# An antibody Fv against an acidic DUF2789 surface

A lone leucine stands out at this site, the one large aliphatic side chain among many aspartates and glutamates. It belongs to the target, a DUF2789 domain-containing protein from Pseudomonadaceae.

Target sequence: MEMPIRNLSTLFDQLGLQSDPSSIDTFIGSHMLSDDVAVSEAPFWTPAQATLLKEELLEDADWAPIVDELNERLHPRH

Starting Fv: VH: QVQLQESGPGLVAPSQSLSITCTVSGFSLTDGSVNWVRQPPGKGLEWLGMISKGGTTYYNSALKSRLSISKDNSKSQVFLKMNSLHTDDTARYYCARSRGIFIKYWGQGTTLTVSS VL: DIVLTQSPASLSASVGETVTITCRASGNLYREIAWYQQKQGKSPQLLVYYFSGKEDGVPSRFSGSGSGTQYSLKINSLQPDDFGSYYCQHHESSVTTFGGGTKLEIK

Nothing here was measured: every structure and every effect on binding is a prediction. Numbering runs sequentially along each chain, without an antibody numbering scheme. Binder residues are marked heavy-chain or light-chain, and all others belong to the target.

## CDR-H3 and the surrounding loops

When heavy-chain G54D (CDR-H2) and S98L (CDR-H3) were introduced into the starting design, predicted binding declined. Neither antibody could be placed reliably on the target, so contacts offered no explanation. The starting design was retained.

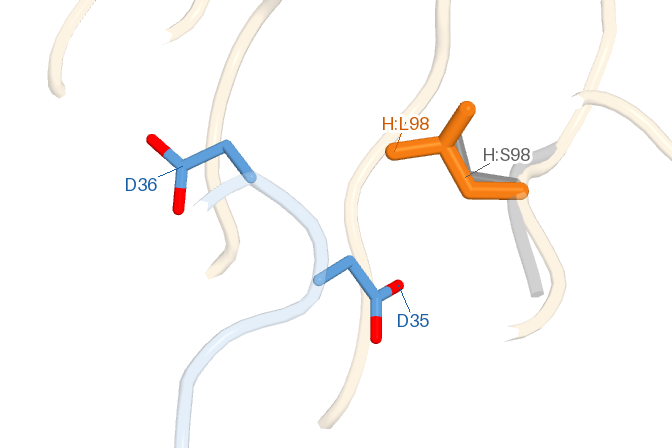
Heavy-chain S98L near target D35 and D36, with the old binder overlaid on the new pose; the old side chain is gray, the new one orange and target residues blue. The close-ups each come from a single predicted structure, whose polar contacts are dashed; the text goes by what most predictions agree on, which may be fewer bonds.

Introducing heavy-chain G100I (CDR-H3) and light-chain H91R (CDR-L3) gave tighter predicted binding. A defined pose emerged, in which heavy-chain I100 lay against K54 and light-chain R91 hydrogen-bonded to the backbone of L58. Isoleucine supplies a nonpolar surface that glycine lacks, and arginine is a long, positive donor suited to acidic surroundings. Either or both could have helped, and the mutant became the best design so far.

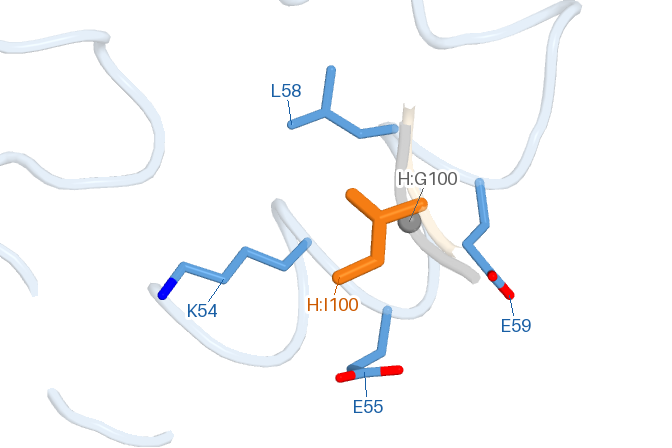
Heavy-chain G100I with target K54, E55, L58 and E59.

The mutant with heavy-chain K53N (CDR-H2) and light-chain Y50I (CDR-L2) underperformed that design in predicted binding. The lysine had formed a salt bridge with D60, and the tyrosine had rested on A38 and E41. The pose changed and neither replacement kept a stable contact, plausibly because both were shorter and asparagine lacked the charge.

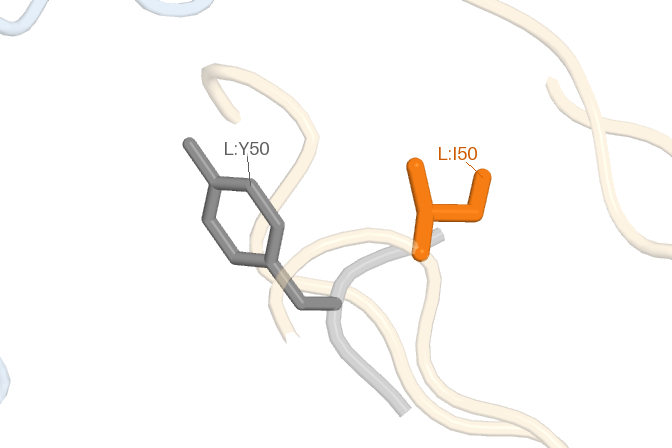
Light-chain Y50I, with the old binder overlaid on the new pose and no target residue close enough to draw.

The mutant carrying heavy-chain I101P (CDR-H3) and light-chain G53K (CDR-L2) was expected to bind far less tightly, and had no reliable pose. Heavy-chain I101 had made a hydrophobic contact with L58, whereas the light-chain glycine had no lasting contact. Proline may have shrunk that contact and constrained the loop, although the lysine could also have interfered.

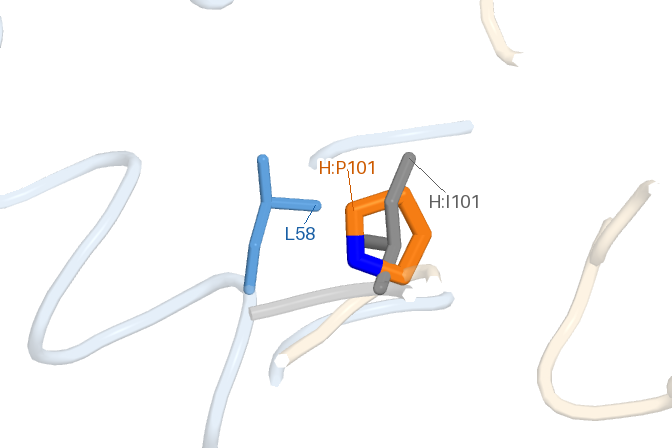
Heavy-chain I101P beside target L58, with the mutant overlaid on the earlier pose.

## Polar contacts with the target's acids

With heavy-chain R99K (CDR-H3) and light-chain S93I (CDR-L3), predicted binding declined and the pose became uncertain. The arginine had bridged to both E55 and E59, something lysine's single amino group does less readily. The serine had fitted against P65 while its backbone hydrogen-bonded to D68, an arrangement that isoleucine may have crowded.

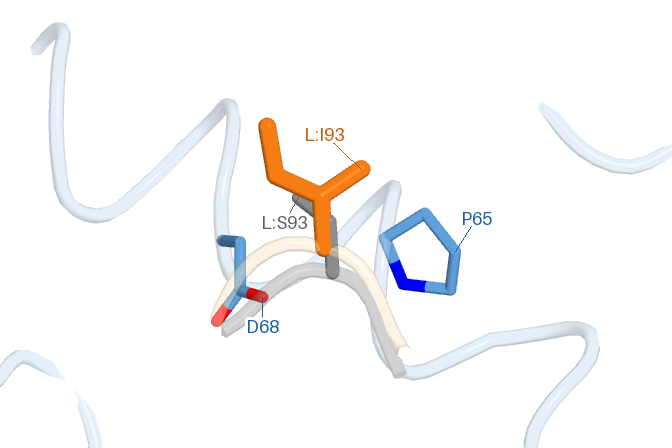
Light-chain S93I with target P65 and D68.

Heavy-chain S52I (CDR-H2) together with light-chain E32V (CDR-L1) gave much looser predicted binding, with no dependable pose. The serine had hydrogen-bonded to D62, which an isoleucine side chain cannot do. The glutamate had touched A38 but also lay near the like charge of D68. Any relief of that repulsion was apparently outweighed.

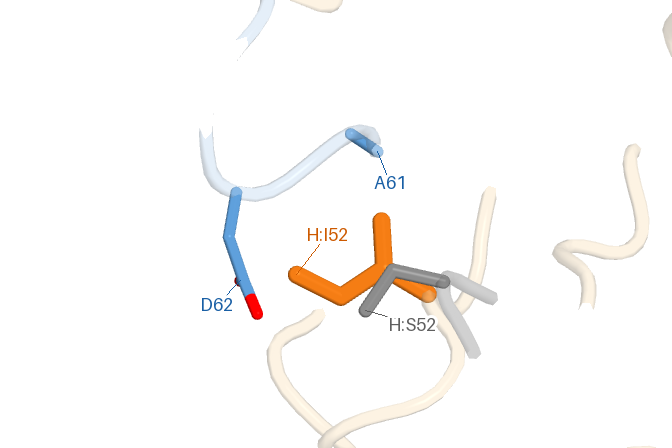
Heavy-chain S52I with target A61 and D62.

In predicted binding, the mutant with heavy-chain K104A (CDR-H3) and light-chain Y30D (CDR-L1) fell far short of the best design so far. The lysine had made no persistent contact, but the tyrosine had lain against A38 and H75 and hydrogen-bonded to E72. Aspartate removed the ring and, like the loss of lysine, made the antibody more negative. Both effects may explain why no clear pose remained.

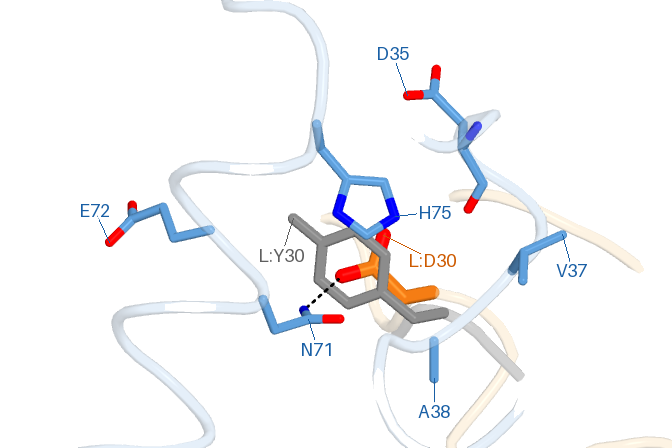
Light-chain Y30D amid target D35, A38, E72 and H75.

## The CDR-H3 stem and the L3 loop

The mutant combining heavy-chain S98L with light-chain I33V (CDR-L1) was expected to bind far more tightly, and became the best design so far. Heavy-chain position 98 only grazed E59 before and after, and light-chain position 33 had no steady contact in either form. Elsewhere, the backbone of light-chain framework residue G68 gained a hydrogen bond to D36.

These contacts hardly explained so large a gain, which may have come from the way the loops were supported. S98L had earlier appeared in a poorer mutant, with another partner and background, so neither substitution could be credited alone.

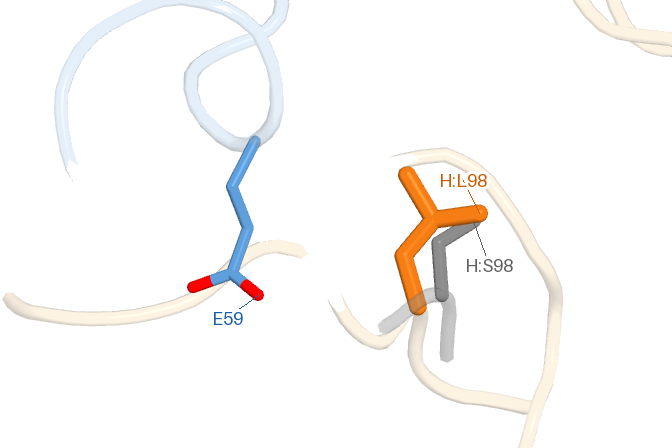
Heavy-chain S98L beside target E59.

When light-chain S93D and S94V (CDR-L3) were introduced into this new design, predicted binding declined. The aspartate kept the backbone hydrogen bond to D68, but lost the contact with P65 and set a negative charge beside D68. The valine touched both A61 and P65 but gave up the serine's hydrogen bond to the A61 backbone. Heavy-chain Y58 lost its bond to that backbone too. Light-chain E32 no longer lay near D68, yet the polar losses seemed to dominate.

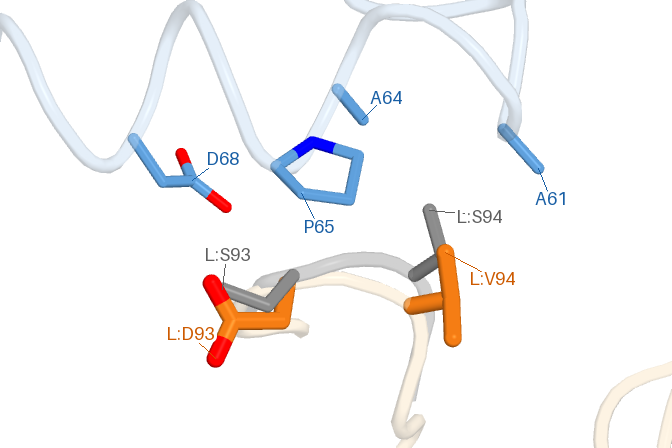
Light-chain S93D and S94V with target A61, A64, P65 and D68.

Introducing heavy-chain I100R and light-chain R91H gave far looser predicted binding and left the pose unresolved. The isoleucine had lain against K54 and E55, with a backbone hydrogen bond to E59. Arginine might pair with those acids, but would also sit beside the positive K54. The reversion to histidine meanwhile removed the long side chain that had reached the L58 backbone.

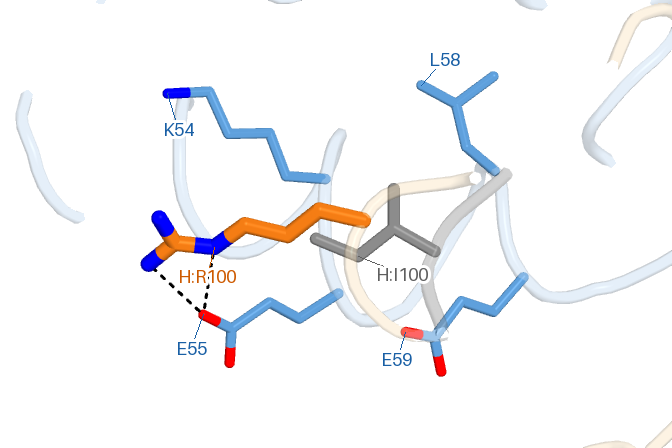
Heavy-chain I100R with target K54, E55, L58 and E59.

The mutant with heavy-chain R97K (CDR-H3) and light-chain S93T also underperformed in predicted binding. Arginine and lysine alike only brushed E59, but heavy-chain R99 lost its salt bridge to that residue. Threonine preserved the backbone bond to D68 without keeping the contact with P65. Even conservative substitutions, it appeared, could disturb the fit.

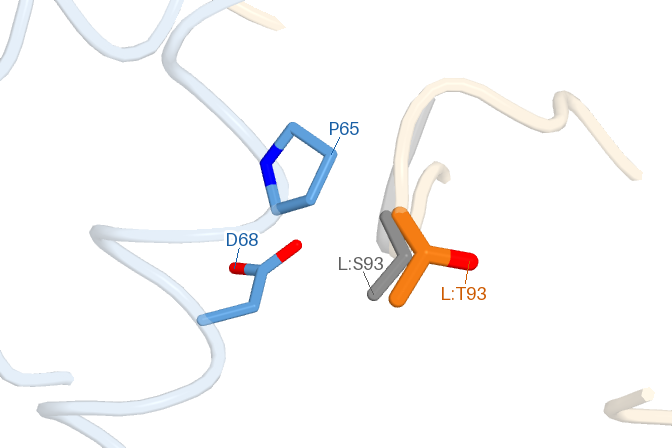
Light-chain S93T with target P65 and D68.

## CDR-L1 and the contacts around D60

The mutant carrying heavy-chain K53N and light-chain Y30N was expected to bind far less tightly, and could not be placed with confidence. It gave up the lysine that lay against D60 and the ring that covered A38 and H75. Since asparagine is neutral, added negative charge could not account for both poor results at light-chain position 30. Loss of the ring fitted both, though neither mutant isolated it.

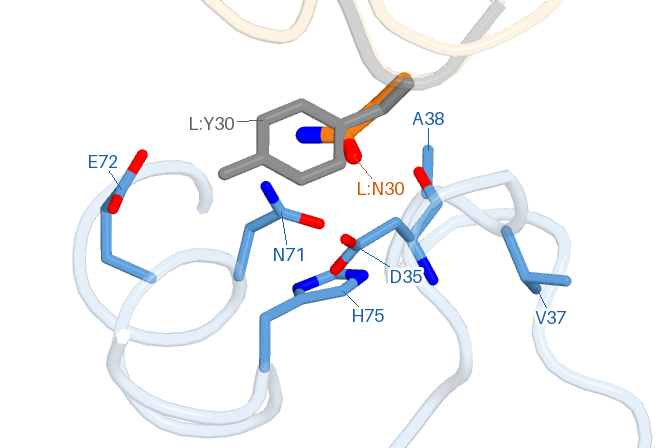
Light-chain Y30N near target A38, E72 and H75, with the mutant overlaid on the earlier pose.

When light-chain R31L (CDR-L1) and S93A were introduced, predicted binding fell sharply and no reliable pose survived. The arginine had rested against D36, where leucine would offer no complementary charge. Alanine, unlike the earlier replacements for the serine beside P65 and D68, was too small to crowd the site. If that position contributed, serine's particular combination of size and hydroxyl probably mattered.

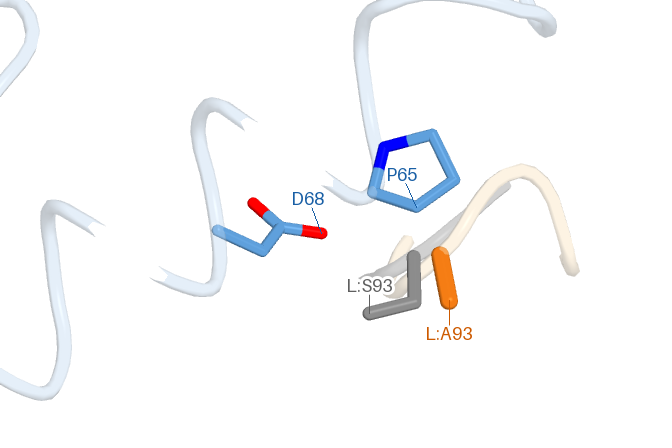
Light-chain S93A with target P65 and D68.

Heavy-chain K53N paired with heavy-chain T56K (CDR-H2) gave much looser predicted binding, again without a defined pose. The original lysine had contacted D60, and the threonine had hydrogen-bonded to D62. The loop's net charge was unchanged, suggesting that the placement of its charge and its short hydrogen-bond donors mattered more than the total.

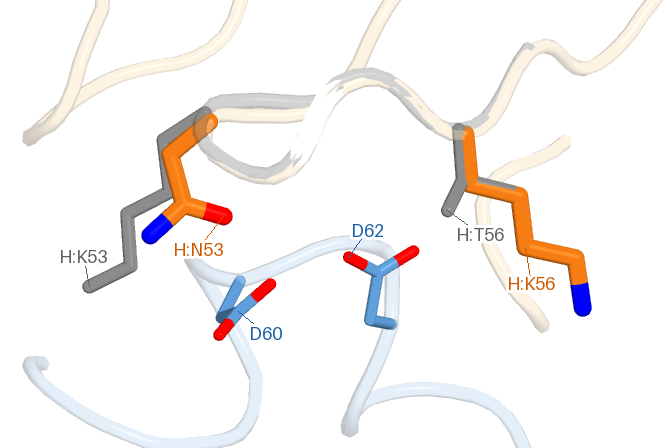
Heavy-chain K53N and T56K near target D60 and D62, with the mutant overlaid on the earlier pose.

The mutant with heavy-chain R99N and light-chain N28H (CDR-L1) trailed the best design so far in predicted binding. The new asparagine made no lasting contact where arginine had bridged E55 and E59. The histidine traded a hydrogen bond to the D35 backbone for contacts with D35 and H78. Heavy-chain R97 picked up a salt bridge to E59, but heavy-chain I100 lost its contacts with E55 and E59, and heavy-chain Y58 its bond to D62. The compensation was apparently incomplete.

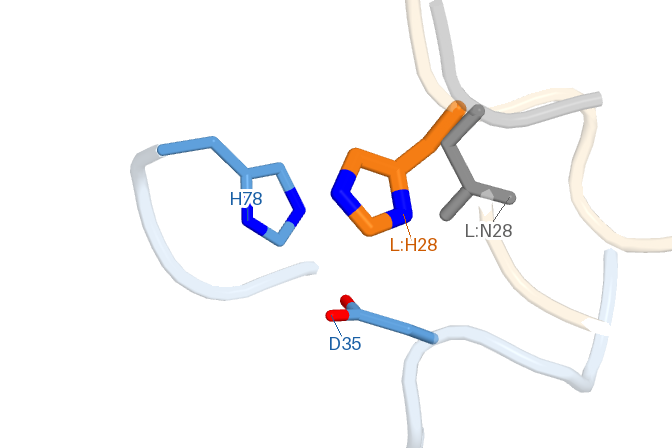
Light-chain N28H with target D35 and H78.

## The K54 to E59 helix

The mutant bearing heavy-chain L98I and I100R was expected to bind far less tightly, and its pose was uncertain. The leucine had scarcely reached E59, so any effect there was probably on loop shape. Both mutants containing I100R had fared very poorly, consistent with a preference for a nonpolar side chain against K54 and E55, although each carried a second substitution.

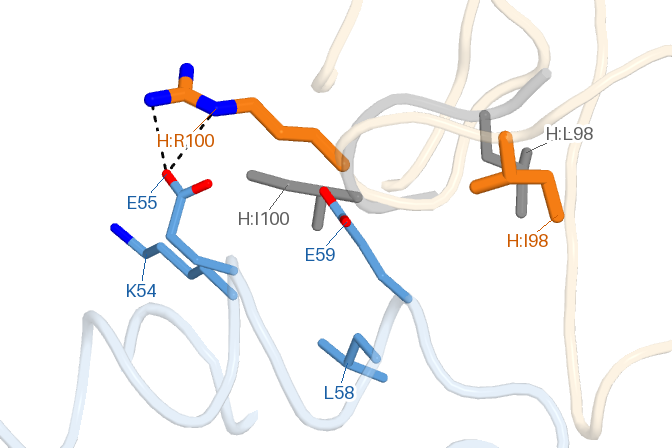
Heavy-chain L98I and I100R with target K54, E55, L58 and E59.

When heavy-chain S52N and light-chain R91H were introduced, predicted binding declined steeply. The hydrogen bonds from the serine to D62 and from the arginine to the L58 backbone both disappeared. In a different pose, the asparagine merely grazed D36, while the histidine lay against D36 and bonded to its backbone. The two original bonds may have helped to orient the antibody.

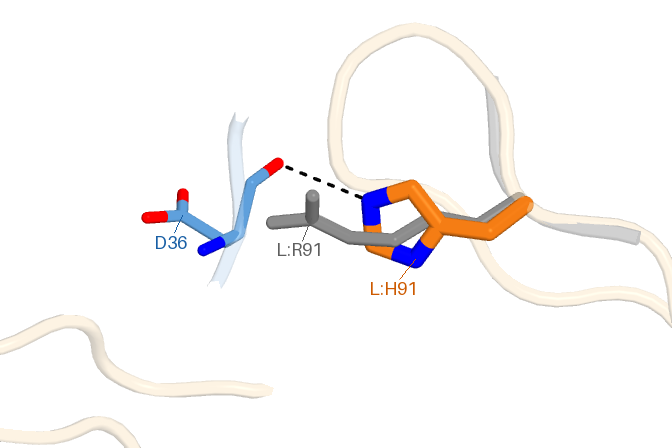
Light-chain R91H beside target D36, with the old binder overlaid on the new pose.

## What the target wants

The best design overall carried heavy-chain S98L and G100I with light-chain I33V and H91R. It was predicted to bind far better than the starting design, and its modelled interface was moderately confident.

Final Fv: VH: QVQLQESGPGLVAPSQSLSITCTVSGFSLTDGSVNWVRQPPGKGLEWLGMISKGGTTYYNSALKSRLSISKDNSKSQVFLKMNSLHTDDTARYYCARLRIIFIKYWGQGTTLTVSS VL: DIVLTQSPASLSASVGETVTITCRASGNLYREVAWYQQKQGKSPQLLVYYFSGKEDGVPSRFSGSGSGTQYSLKINSLQPDDFGSYYCQHRESSVTTFGGGTKLEIK

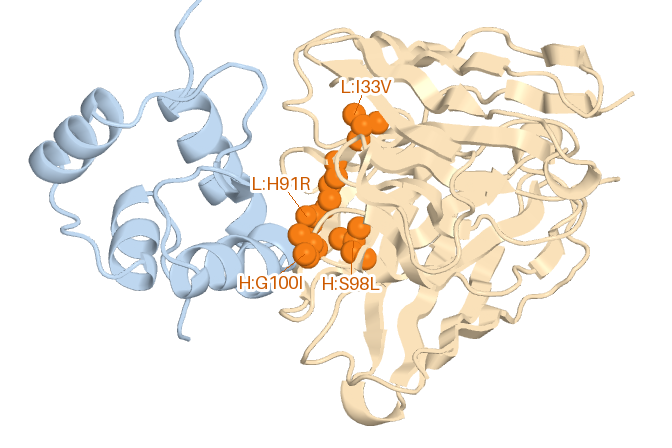
The final complex, with the target pale blue, the binder pale orange and side chains that differ from the start as orange spheres.

Because substitutions were always paired, the preferences at individual positions remained inferences. Along the helix, the predictions favored nonpolar heavy-chain I100 and I101 against K54, E55 and L58, with heavy-chain R99 bridging E55 and E59 and light-chain R91 reaching the L58 backbone. Heavy-chain L98 and light-chain V33 were favored together, despite making almost no contact.

In the adjoining target loop, the predictions favored heavy-chain K53 at D60 and hydroxyl groups from heavy-chain S52, T56 and Y58 at D62. Small, polar light-chain S93 and S94 suited A61, P65 and D68. Around D35 to E41, they favored light-chain N28 as a hydrogen-bond partner, R31 beside D36, and the aromatic rings of Y30 and Y50.

The predictions argued against adding carboxylates near the target's acids, shortening the contacting arginines and tyrosines, replacing hydrogen-bonding serines with hydrophobic residues, or putting proline against L58. Even on this acidic surface, positive charge was favored at particular positions and was no apparent substitute for nonpolar contact beside K54.